# Designing a minibinder against a bacterial sigma factor

The target is an RNA polymerase sigma factor from Paenibacillaceae, a type of protein that directs the polymerase to promoters. The binding site is mostly helical, with hydrophobic and aromatic side chains among charged ones.

Target sequence: MGDRELFETYKEAVYHYCLYMLHSRADAEDVCQEVFVKALLADRSGIEYLKAWLMRIAANECHSLVRRRTNGQIKEKRAFWMNMPLRSPQSVEQAYEQLETSDEFEERLRLLKPKLRQALLLYYMADLSVAETAEALDVPIGTAKSRISRGLKALKKLADKEPAQPEKEGDVHASSY

Starting binder, 69 residues: MTEREKYRALYSLVLQFVRAKSVAELREIRSDARDLLAGIEGEPEPMPGPRFFTKVFIDIVSIAIAEMQ

Predicted starting complex, target first:
Amino acid sequence: MGDRELFETYKEAVYHYCLYMLHSRADAEDVCQEVFVKALLADRSGIEYLKAWLMRIAANECHSLVRRRTNGQIKEKRAFWMNMPLRSPQSVEQAYEQLETSDEFEERLRLLKPKLRQALLLYYMADLSVAETAEALDVPIGTAKSRISRGLKALKKLADKEPAQPEKEGDVHASSY
Amino acid sequence: MTEREKYRALYSLVLQFVRAKSVAELREIRSDARDLLAGIEGEPEPMPGPRFFTKVFIDIVSIAIAEMQ
Repeated sequence: MGDRELFETYKEAVYHYCLYMLHSRADAEDVCQEVFVKALLADRSGIEYLKAWLMRIAANECHSLVRRRTNGQIKEKRAFWMNMPLRSPQSVEQAYEQLETSDEFEERLRLLKPKLRQALLLYYMADLSVAETAEALDVPIGTAKSRISRGLKALKKLADKEPAQPEKEGDVHASSY
Repeated sequence: MTEREKYRALYSLVLQFVRAKSVAELREIRSDARDLLAGIEGEPEPMPGPRFFTKVFIDIVSIAIAEMQ
């Protein structure tokens, strides 16, 4: 596969993985470009599953950035807490008002521990096998399987919290005012 | 199906899952989720969306079935 074809074939998968791991469009664009630069410089001969190999590079680049940002964010958060005004309450109320939309599903995925979210994205979004997911994560197959299972269980707890009761009696006279 | 309709269908199955009390009910929910997935199969490769979350949900139901057996 040529370099242009590699980019065109996989750019969307890599970009969206990075976007979902980094929570920043600008960072996702930068990391995505760096992933493809590394892929172009690598010896790709003998690679049987290009998608899994490319997602490994993406996972490594996202992990490195998250580590750097987490260390800096920890230092900034400590200083920030000393002088920070209260955050806007609107974000909390908006989360409640949007529980039945795509935003609810996506927000719960974003709240997962990074290693669990990473495994779910590789397995379900990138359509990697458990073995390919393990290879992309550089972990034993048992670890990849455990992370997928734990990620599913964490999302199952989200499903258990869904509030709506379709048979609730909702017709009460407003008590005026 | 629009994207909104896909999410509403999935959400309905999630509500049934929360209320389910038997393996038989969970198997029906999983069957319905598989039908939903088949109906949206062949969609373009999107960002995480209804196809991704339906696949995740099917496996969540499978975990719940295994836990009750």

All structures and outcomes here are computed, and none has been measured. Each mutant is made from, and compared with, the working design, meaning the best so far.

## 1. Position 11

Tyrosine 11, in the binder's first helix, rests against target Leu99, Glu100 and Phe105. What happens on mutating tyrosine 11 to leucine?

Prediction: The modelled interaction holds about steady, so tyrosine stays. Leucine touches target Tyr96 and Phe105, while binder Arg8 and Arg51 lose their salt bridges. An aliphatic side chain apparently serves about as well as tyrosine.

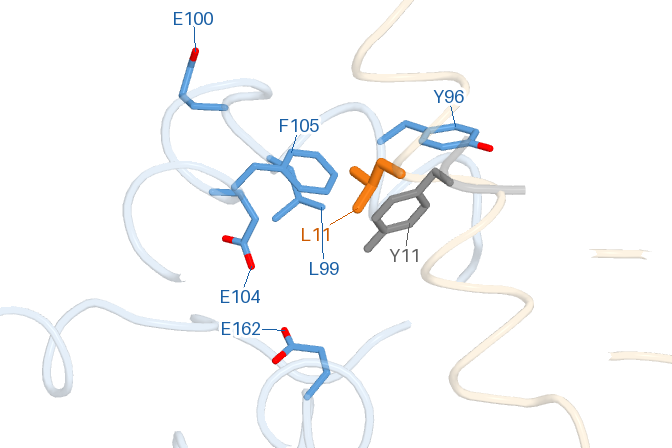
Tyrosine 11 to leucine near target Tyr96 and Phe105, with the old side chain gray, the new one orange and target residues blue. In every panel, a dashed line is a polar contact in that particular model; some don't hold up in repeat predictions, and the text doesn't count them.

## 2. Positions 4 and 11

Binder Arg4, also in the first helix, has no steady target contact, while Tyr11 meets target Leu99, Glu100 and Phe105. What follows from arginine 4 to glutamate together with tyrosine 11 to tryptophan?

Prediction: The modelled interaction gets stronger, and both mutations are kept. Tryptophan lies against target Thr101, Glu104, Phe105 and Arg108, whereas Glu4 finds no steady partner. The broad ring may cover this patch better, though the pair leaves the credit uncertain.

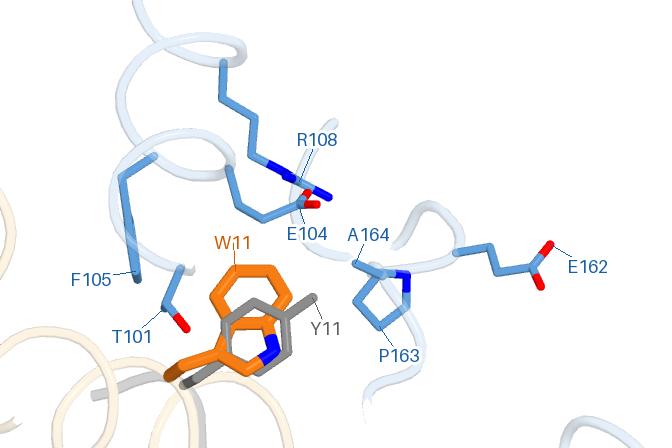
Tyrosine 11 to tryptophan, with target Thr101, Glu104, Phe105 and Arg108.

## 3. Position 52

Phenylalanine 52, in the binder's third helix, nestles among target Leu109, Leu121, Tyr124 and Met125. How does phenylalanine 52 to glutamate fare?

Prediction: The modelled interaction becomes far weaker, and the binder cannot be placed reliably. Burying a charge among these hydrophobic residues is probably costly. Phenylalanine stays.

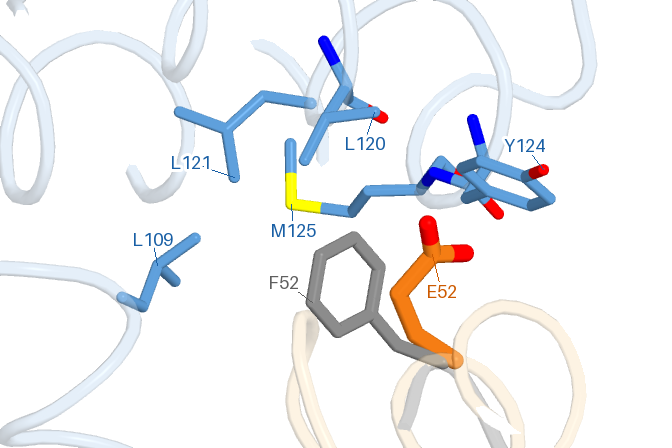
Phenylalanine 52 to glutamate, overlaid on the earlier pose, with target Leu109, Leu121, Tyr124 and Met125.

## 4. Position 17

In the binder's first helix, Phe17 leans on target Lys156. What does phenylalanine 17 to methionine do?

Prediction: This gives a much stronger modelled interaction and a new working design. Methionine only grazes target Lys156 and Ala159, while binder Val18 gains contact with Ala159. A flexible chain may let the helix settle, but the contacts hardly explain so large a gain.

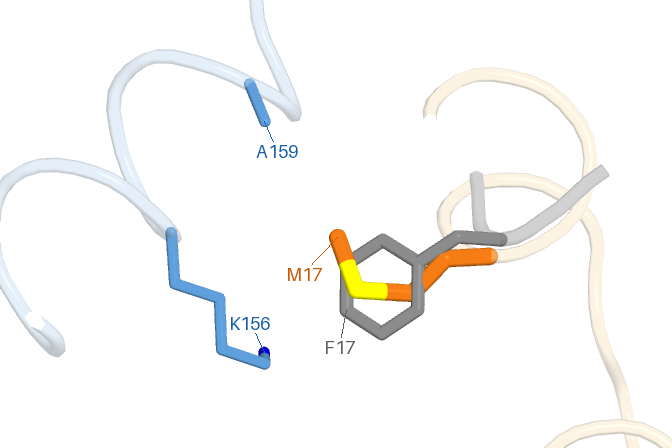
Phenylalanine 17 to methionine beside target Lys156 and Ala159.

## 5. Position 7

Tyrosine 7, in the binder's first helix, covers target Thr101, Ser102 and Phe105. What comes of tyrosine 7 to histidine?

Prediction: The modelled interaction weakens sharply, and tyrosine is retained. Histidine reaches only Phe105, so its smaller, more polar ring seems to cover too little.

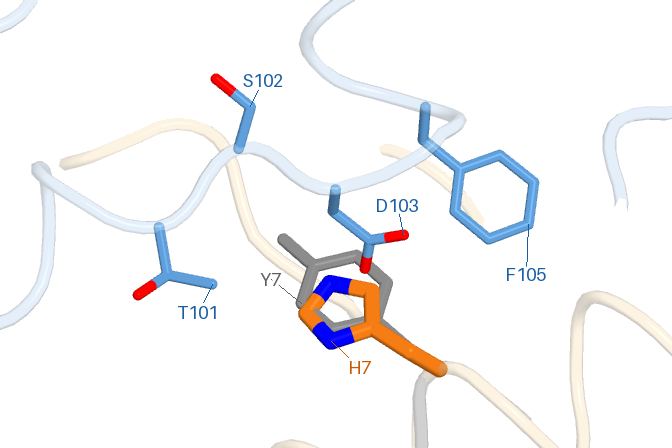
Tyrosine 7 to histidine, with target Thr101, Ser102 and Phe105.

## 6. Positions 52 and 67

Binder Phe52 occupies the hydrophobic pocket around target Leu121, and Glu67, farther along the third helix, forms a salt bridge with target Lys156. What about phenylalanine 52 to tyrosine plus glutamate 67 to aspartate?

Prediction: The pair is dropped, with a far weaker modelled interaction and no dependable pose. The pocket may disfavor a hydroxyl, or aspartate may fall short of the lysine. Either mutation could be responsible.

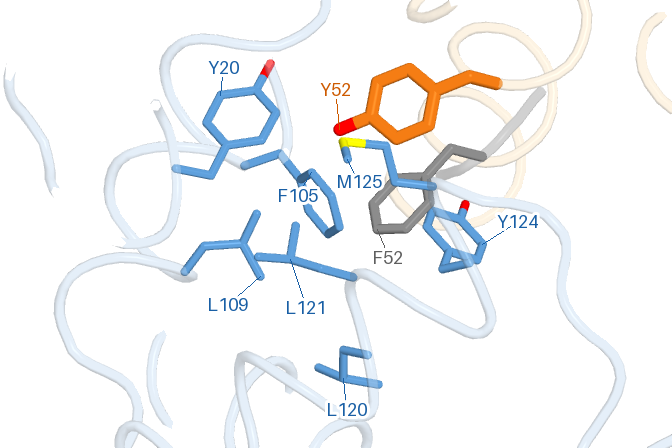
Phenylalanine 52 to tyrosine among target Leu109, Leu121, Tyr124 and Met125.

## 7. Position 67

Binder Glu67 still pairs with target Lys156. What is the effect of glutamate 67 to arginine?

Prediction: Much weaker is the modelled result, so glutamate remains. The salt bridge disappears, arginine sits near target Lys153, and binder Asp59, Ile60 and Ile63 lose some packing. Repulsion between positive charges probably loosens this end of the helix.

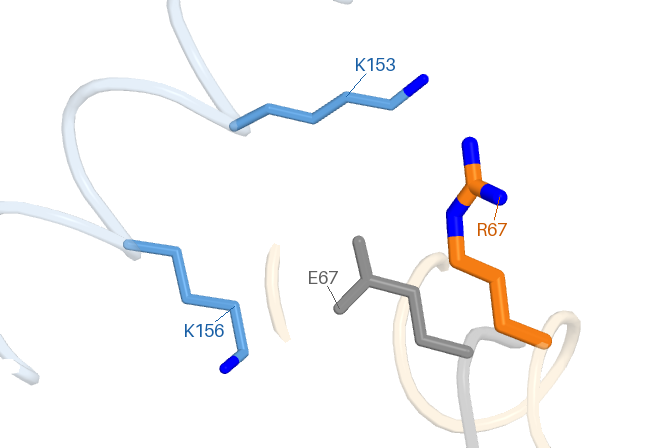
Glutamate 67 to arginine near target Lys153 and Lys156.

## 8. Positions 47 and 56

Binder Met47, in a loop, touches target His16, while Val56 in the third helix presses on target Tyr124. How do methionine 47 to histidine and valine 56 to histidine perform together?

Prediction: The modelled interaction gets far weaker, no clear pose emerges, and neither mutation is kept. A bulky polar ring may fit poorly in valine's place, but the two effects cannot be separated.

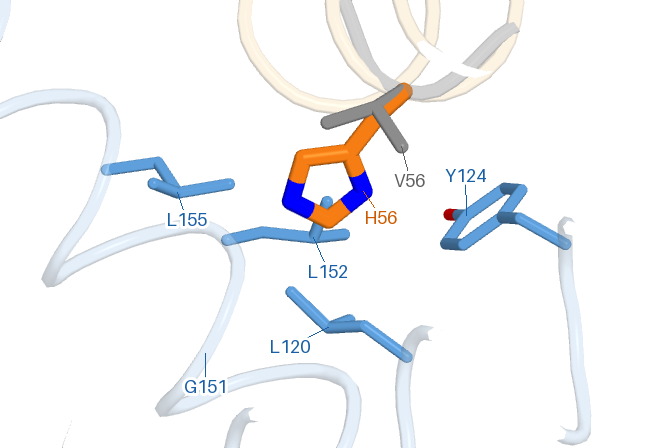
Valine 56 to histidine, overlaid on the earlier pose, with target Leu120, Tyr124, Leu152 and Leu155.

## 9. Position 52

Binder Phe52 contacts target Leu109, Leu121, Tyr124 and Met125. What does phenylalanine 52 to leucine bring?

Prediction: The modelled interaction strengthens, and leucine joins the working design. It trades Leu109 for target Tyr20 and keeps the other partners. Binder Phe53 gains target Tyr20 and Glu106, and binder Arg51 bridges to target Asp127, although Met47 and Pro48 lose contacts. A smaller, branched hydrophobic group may seat the helix better.

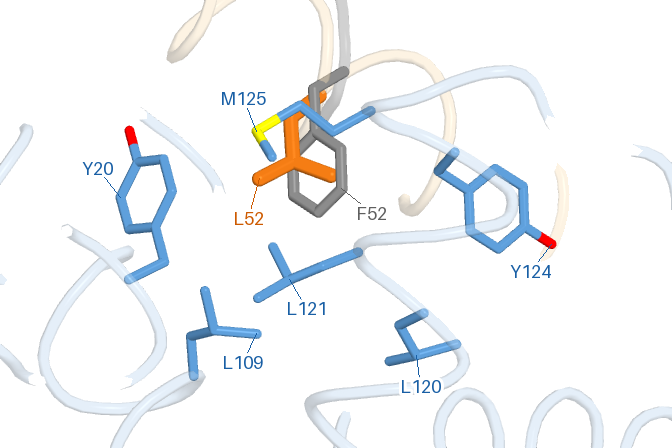
Phenylalanine 52 to leucine, with target Tyr20, Leu121, Tyr124 and Met125.

## 10. Position 11

Binder Trp11 spans target Thr101, Glu104, Phe105 and Arg108. What if we mutate tryptophan 11 to tyrosine?

Prediction: The pose shifts and the modelled interaction is much weaker, so tryptophan stays. Tyrosine instead touches target Ala164 and hydrogen bonds to its backbone. Binder Glu4 loses the hydrogen bonds that it now makes to target Thr101 in the working design. This single mutation suggests that the larger ring helps anchor the first helix.

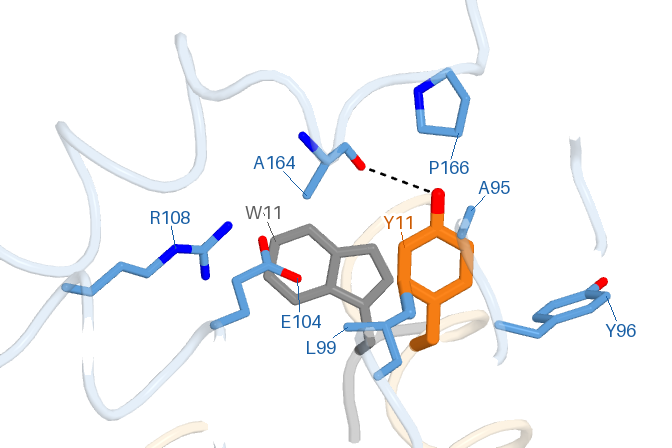
Tryptophan 11 to tyrosine, with target Glu104, Arg108 and Ala164.

## 11. Position 15

Leucine 15, in the binder's first helix, has no lasting contact with the target. What happens with leucine 15 to histidine?

Prediction: The modelled interaction is essentially unchanged, and leucine remains. Histidine finds no steady partner either, so this position probably contributes little to the interface.

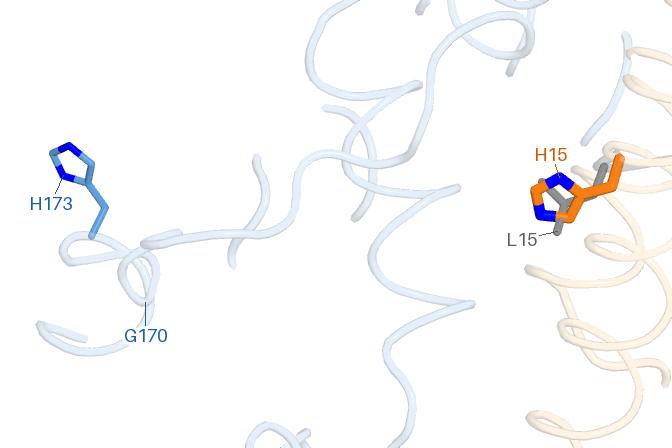
Leucine 15 to histidine, with target Gly170 and His173.

## 12. Position 48

Proline 48, at the start of the binder's third helix, rests on target His16. How does proline 48 to phenylalanine turn out?

Prediction: A far weaker modelled interaction leaves proline in place. The new ring reaches target Tyr20, Leu109 and Met125, but the binder shifts, separating its Glu4 from target Thr101 and its Tyr7 from target Phe105. The added bulk seems to gain local packing at the first helix's expense.

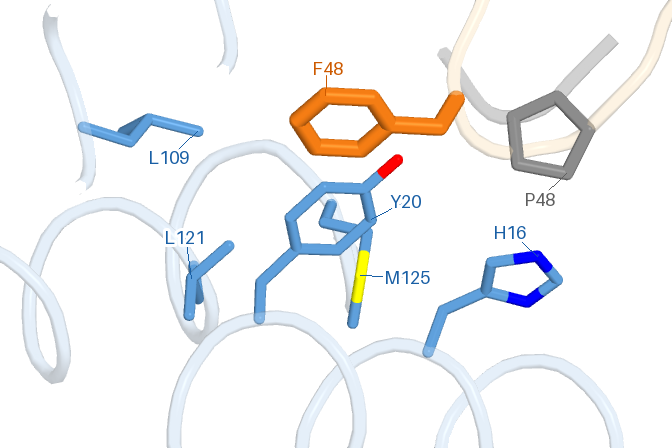
Proline 48 to phenylalanine, with target His16, Tyr20, Leu109 and Met125.

## 13. Position 11

Binder Trp11 lies across target Thr101, Glu104, Phe105 and Arg108. What results from tryptophan 11 to lysine?

Prediction: The modelled interaction weakens greatly, and tryptophan is retained. Lysine forms a salt bridge with Glu104, but the ring's packing is gone, as are binder Glu4's hydrogen bonds. Charge pairing apparently cannot replace that broad surface.

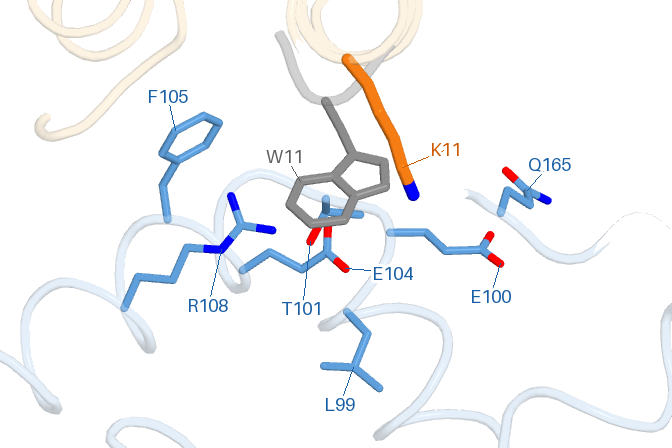
Tryptophan 11 to lysine, with target Thr101, Glu104, Phe105 and Arg108.

## 14. Position 7

Binder Tyr7 sits against target Thr101, Ser102 and Phe105. Where does tyrosine 7 to glutamine lead?

Prediction: The modelled interaction gets weaker, so tyrosine stays. Glutamine merely brushes target Asp103, and binder Glu4 and Trp11 lose their hold on Thr101. As with histidine, a smaller polar group seems a poor substitute.

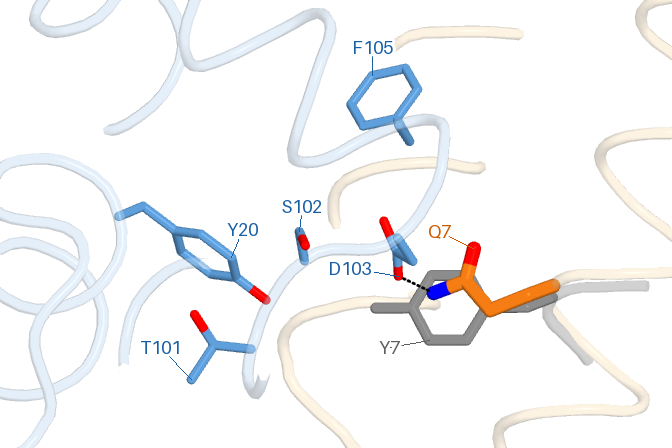
Tyrosine 7 to glutamine, with target Thr101, Ser102, Asp103 and Phe105.

## 15. Positions 18 and 52

Binder Val18, in the first helix, lightly touches target Ala159 and Asp160, while Leu52 contacts target Tyr20, Leu121, Tyr124 and Met125. What do valine 18 to alanine and leucine 52 to phenylalanine do together?

Prediction: The pair makes the modelled interaction far weaker and is discarded. Alanine has no steady contact, and phenylalanine swaps Tyr20 for Leu109. Undoing the leucine gain of mutant 9 probably contributes, but alanine's share is unknown.

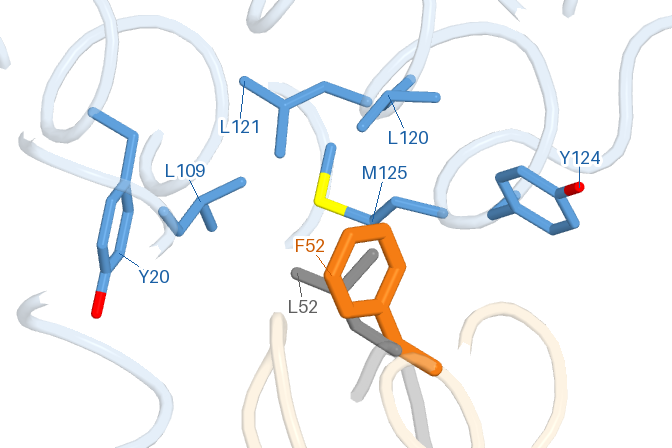
Leucine 52 to phenylalanine, with target Tyr20, Leu109, Leu121, Tyr124 and Met125.

## 16. Position 52

Binder Leu52 fills the space between target Tyr20, Leu121, Tyr124 and Met125. What about leucine 52 to alanine?

Prediction: No reliable pose is found, and the modelled interaction is much weaker. A methyl group likely leaves the pocket underfilled. Leucine stays.

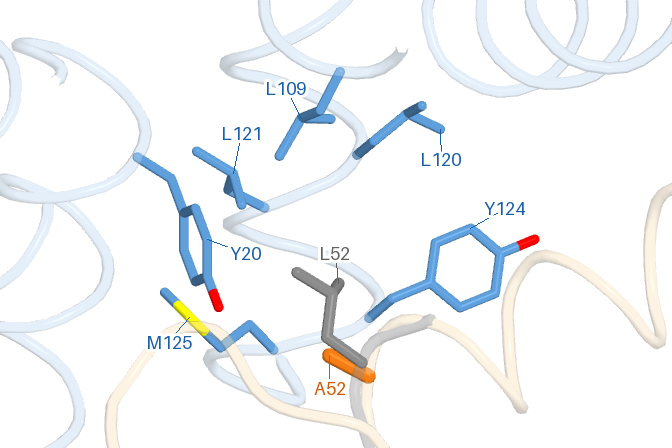
Leucine 52 to alanine, overlaid on the earlier pose, with target Tyr20, Leu121, Tyr124 and Met125.

## 17. Positions 4 and 7

Binder Glu4 touches target Glu100 and hydrogen bonds to the side chain and backbone of Thr101. Binder Tyr7 covers target Thr101, Ser102 and Phe105. What follows from glutamate 4 to proline with tyrosine 7 to phenylalanine?

Prediction: Little changes in the modelled interaction, and the working design stands. Proline meets target Glu97, while phenylalanine keeps Ser102 and Phe105. The ring may matter more than its hydroxyl, and Glu4's hydrogen bonds seem replaceable, although opposing effects could cancel.

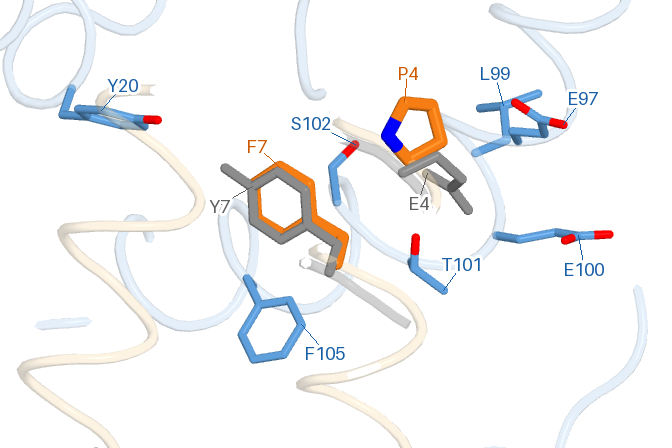
Glutamate 4 to proline and tyrosine 7 to phenylalanine, with target Glu97, Thr101, Ser102 and Phe105.

## 18. Positions 4 and 51

Binder Glu4 hydrogen bonds to target Thr101, and Arg51, in the third helix, pairs with target Asp127. How do glutamate 4 to histidine and arginine 51 to isoleucine fare?

Prediction: The modelled interaction ends up far weaker, and both are set aside. Histidine only skims target Glu100 and Thr101, and isoleucine has no steady partner. Since Glu4 was replaceable in mutant 17, the lost salt bridge is a plausible cause, though neither mutation is tested alone.

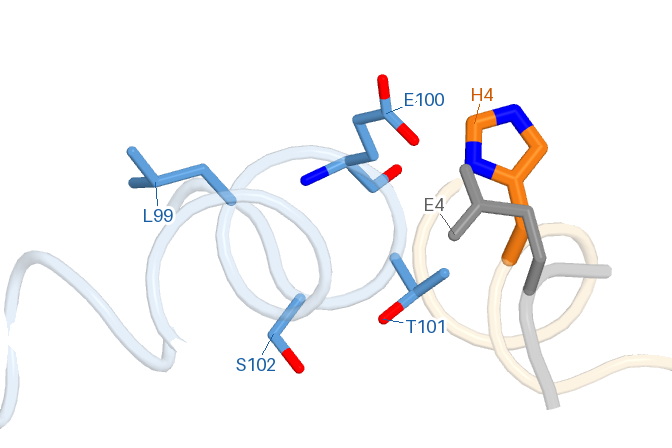
Glutamate 4 to histidine, with target Glu100 and Thr101.

## What this target wants

The best design is mutant 9, carrying arginine 4 to glutamate, tyrosine 11 to tryptophan, phenylalanine 17 to methionine and phenylalanine 52 to leucine. Its modelled interaction is far stronger than the starting binder's, and its interface is confidently predicted.

Final sequence: MTEEEKYRALWSLVLQMVRAKSVAELREIRSDARDLLAGIEGEPEPMPGPRLFTKVFIDIVSIAIAEMQ

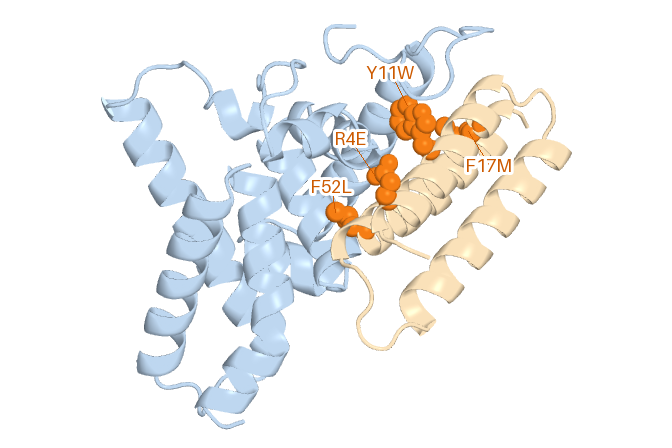
The final complex, with the target pale blue, the binder pale orange and side chains that differ from the start as orange spheres.

In the binder's first helix, the predictions favor tryptophan at 11 and a tyrosine-like ring at 7, both against target Phe105. Methionine is preferred to phenylalanine at 17, for unclear reasons.

In the third helix, they favor a medium-sized hydrophobic residue, leucine, at 52, and compact proline at 48. Binder Phe53, Val56, Ile60 and Ile63 extend the hydrophobic face, and Lys55 and Asp59 hydrogen bond to target Tyr124, though none of these is tested alone. The favored charges complement the target: glutamate at 67 opposite Lys156, and probably arginine at 51 opposite Asp127.

The predictions argue against a charged or tiny side chain at 52, histidine or glutamine at 7, tyrosine or lysine in place of Trp11, a bulky ring at 48, and a positive charge at 67.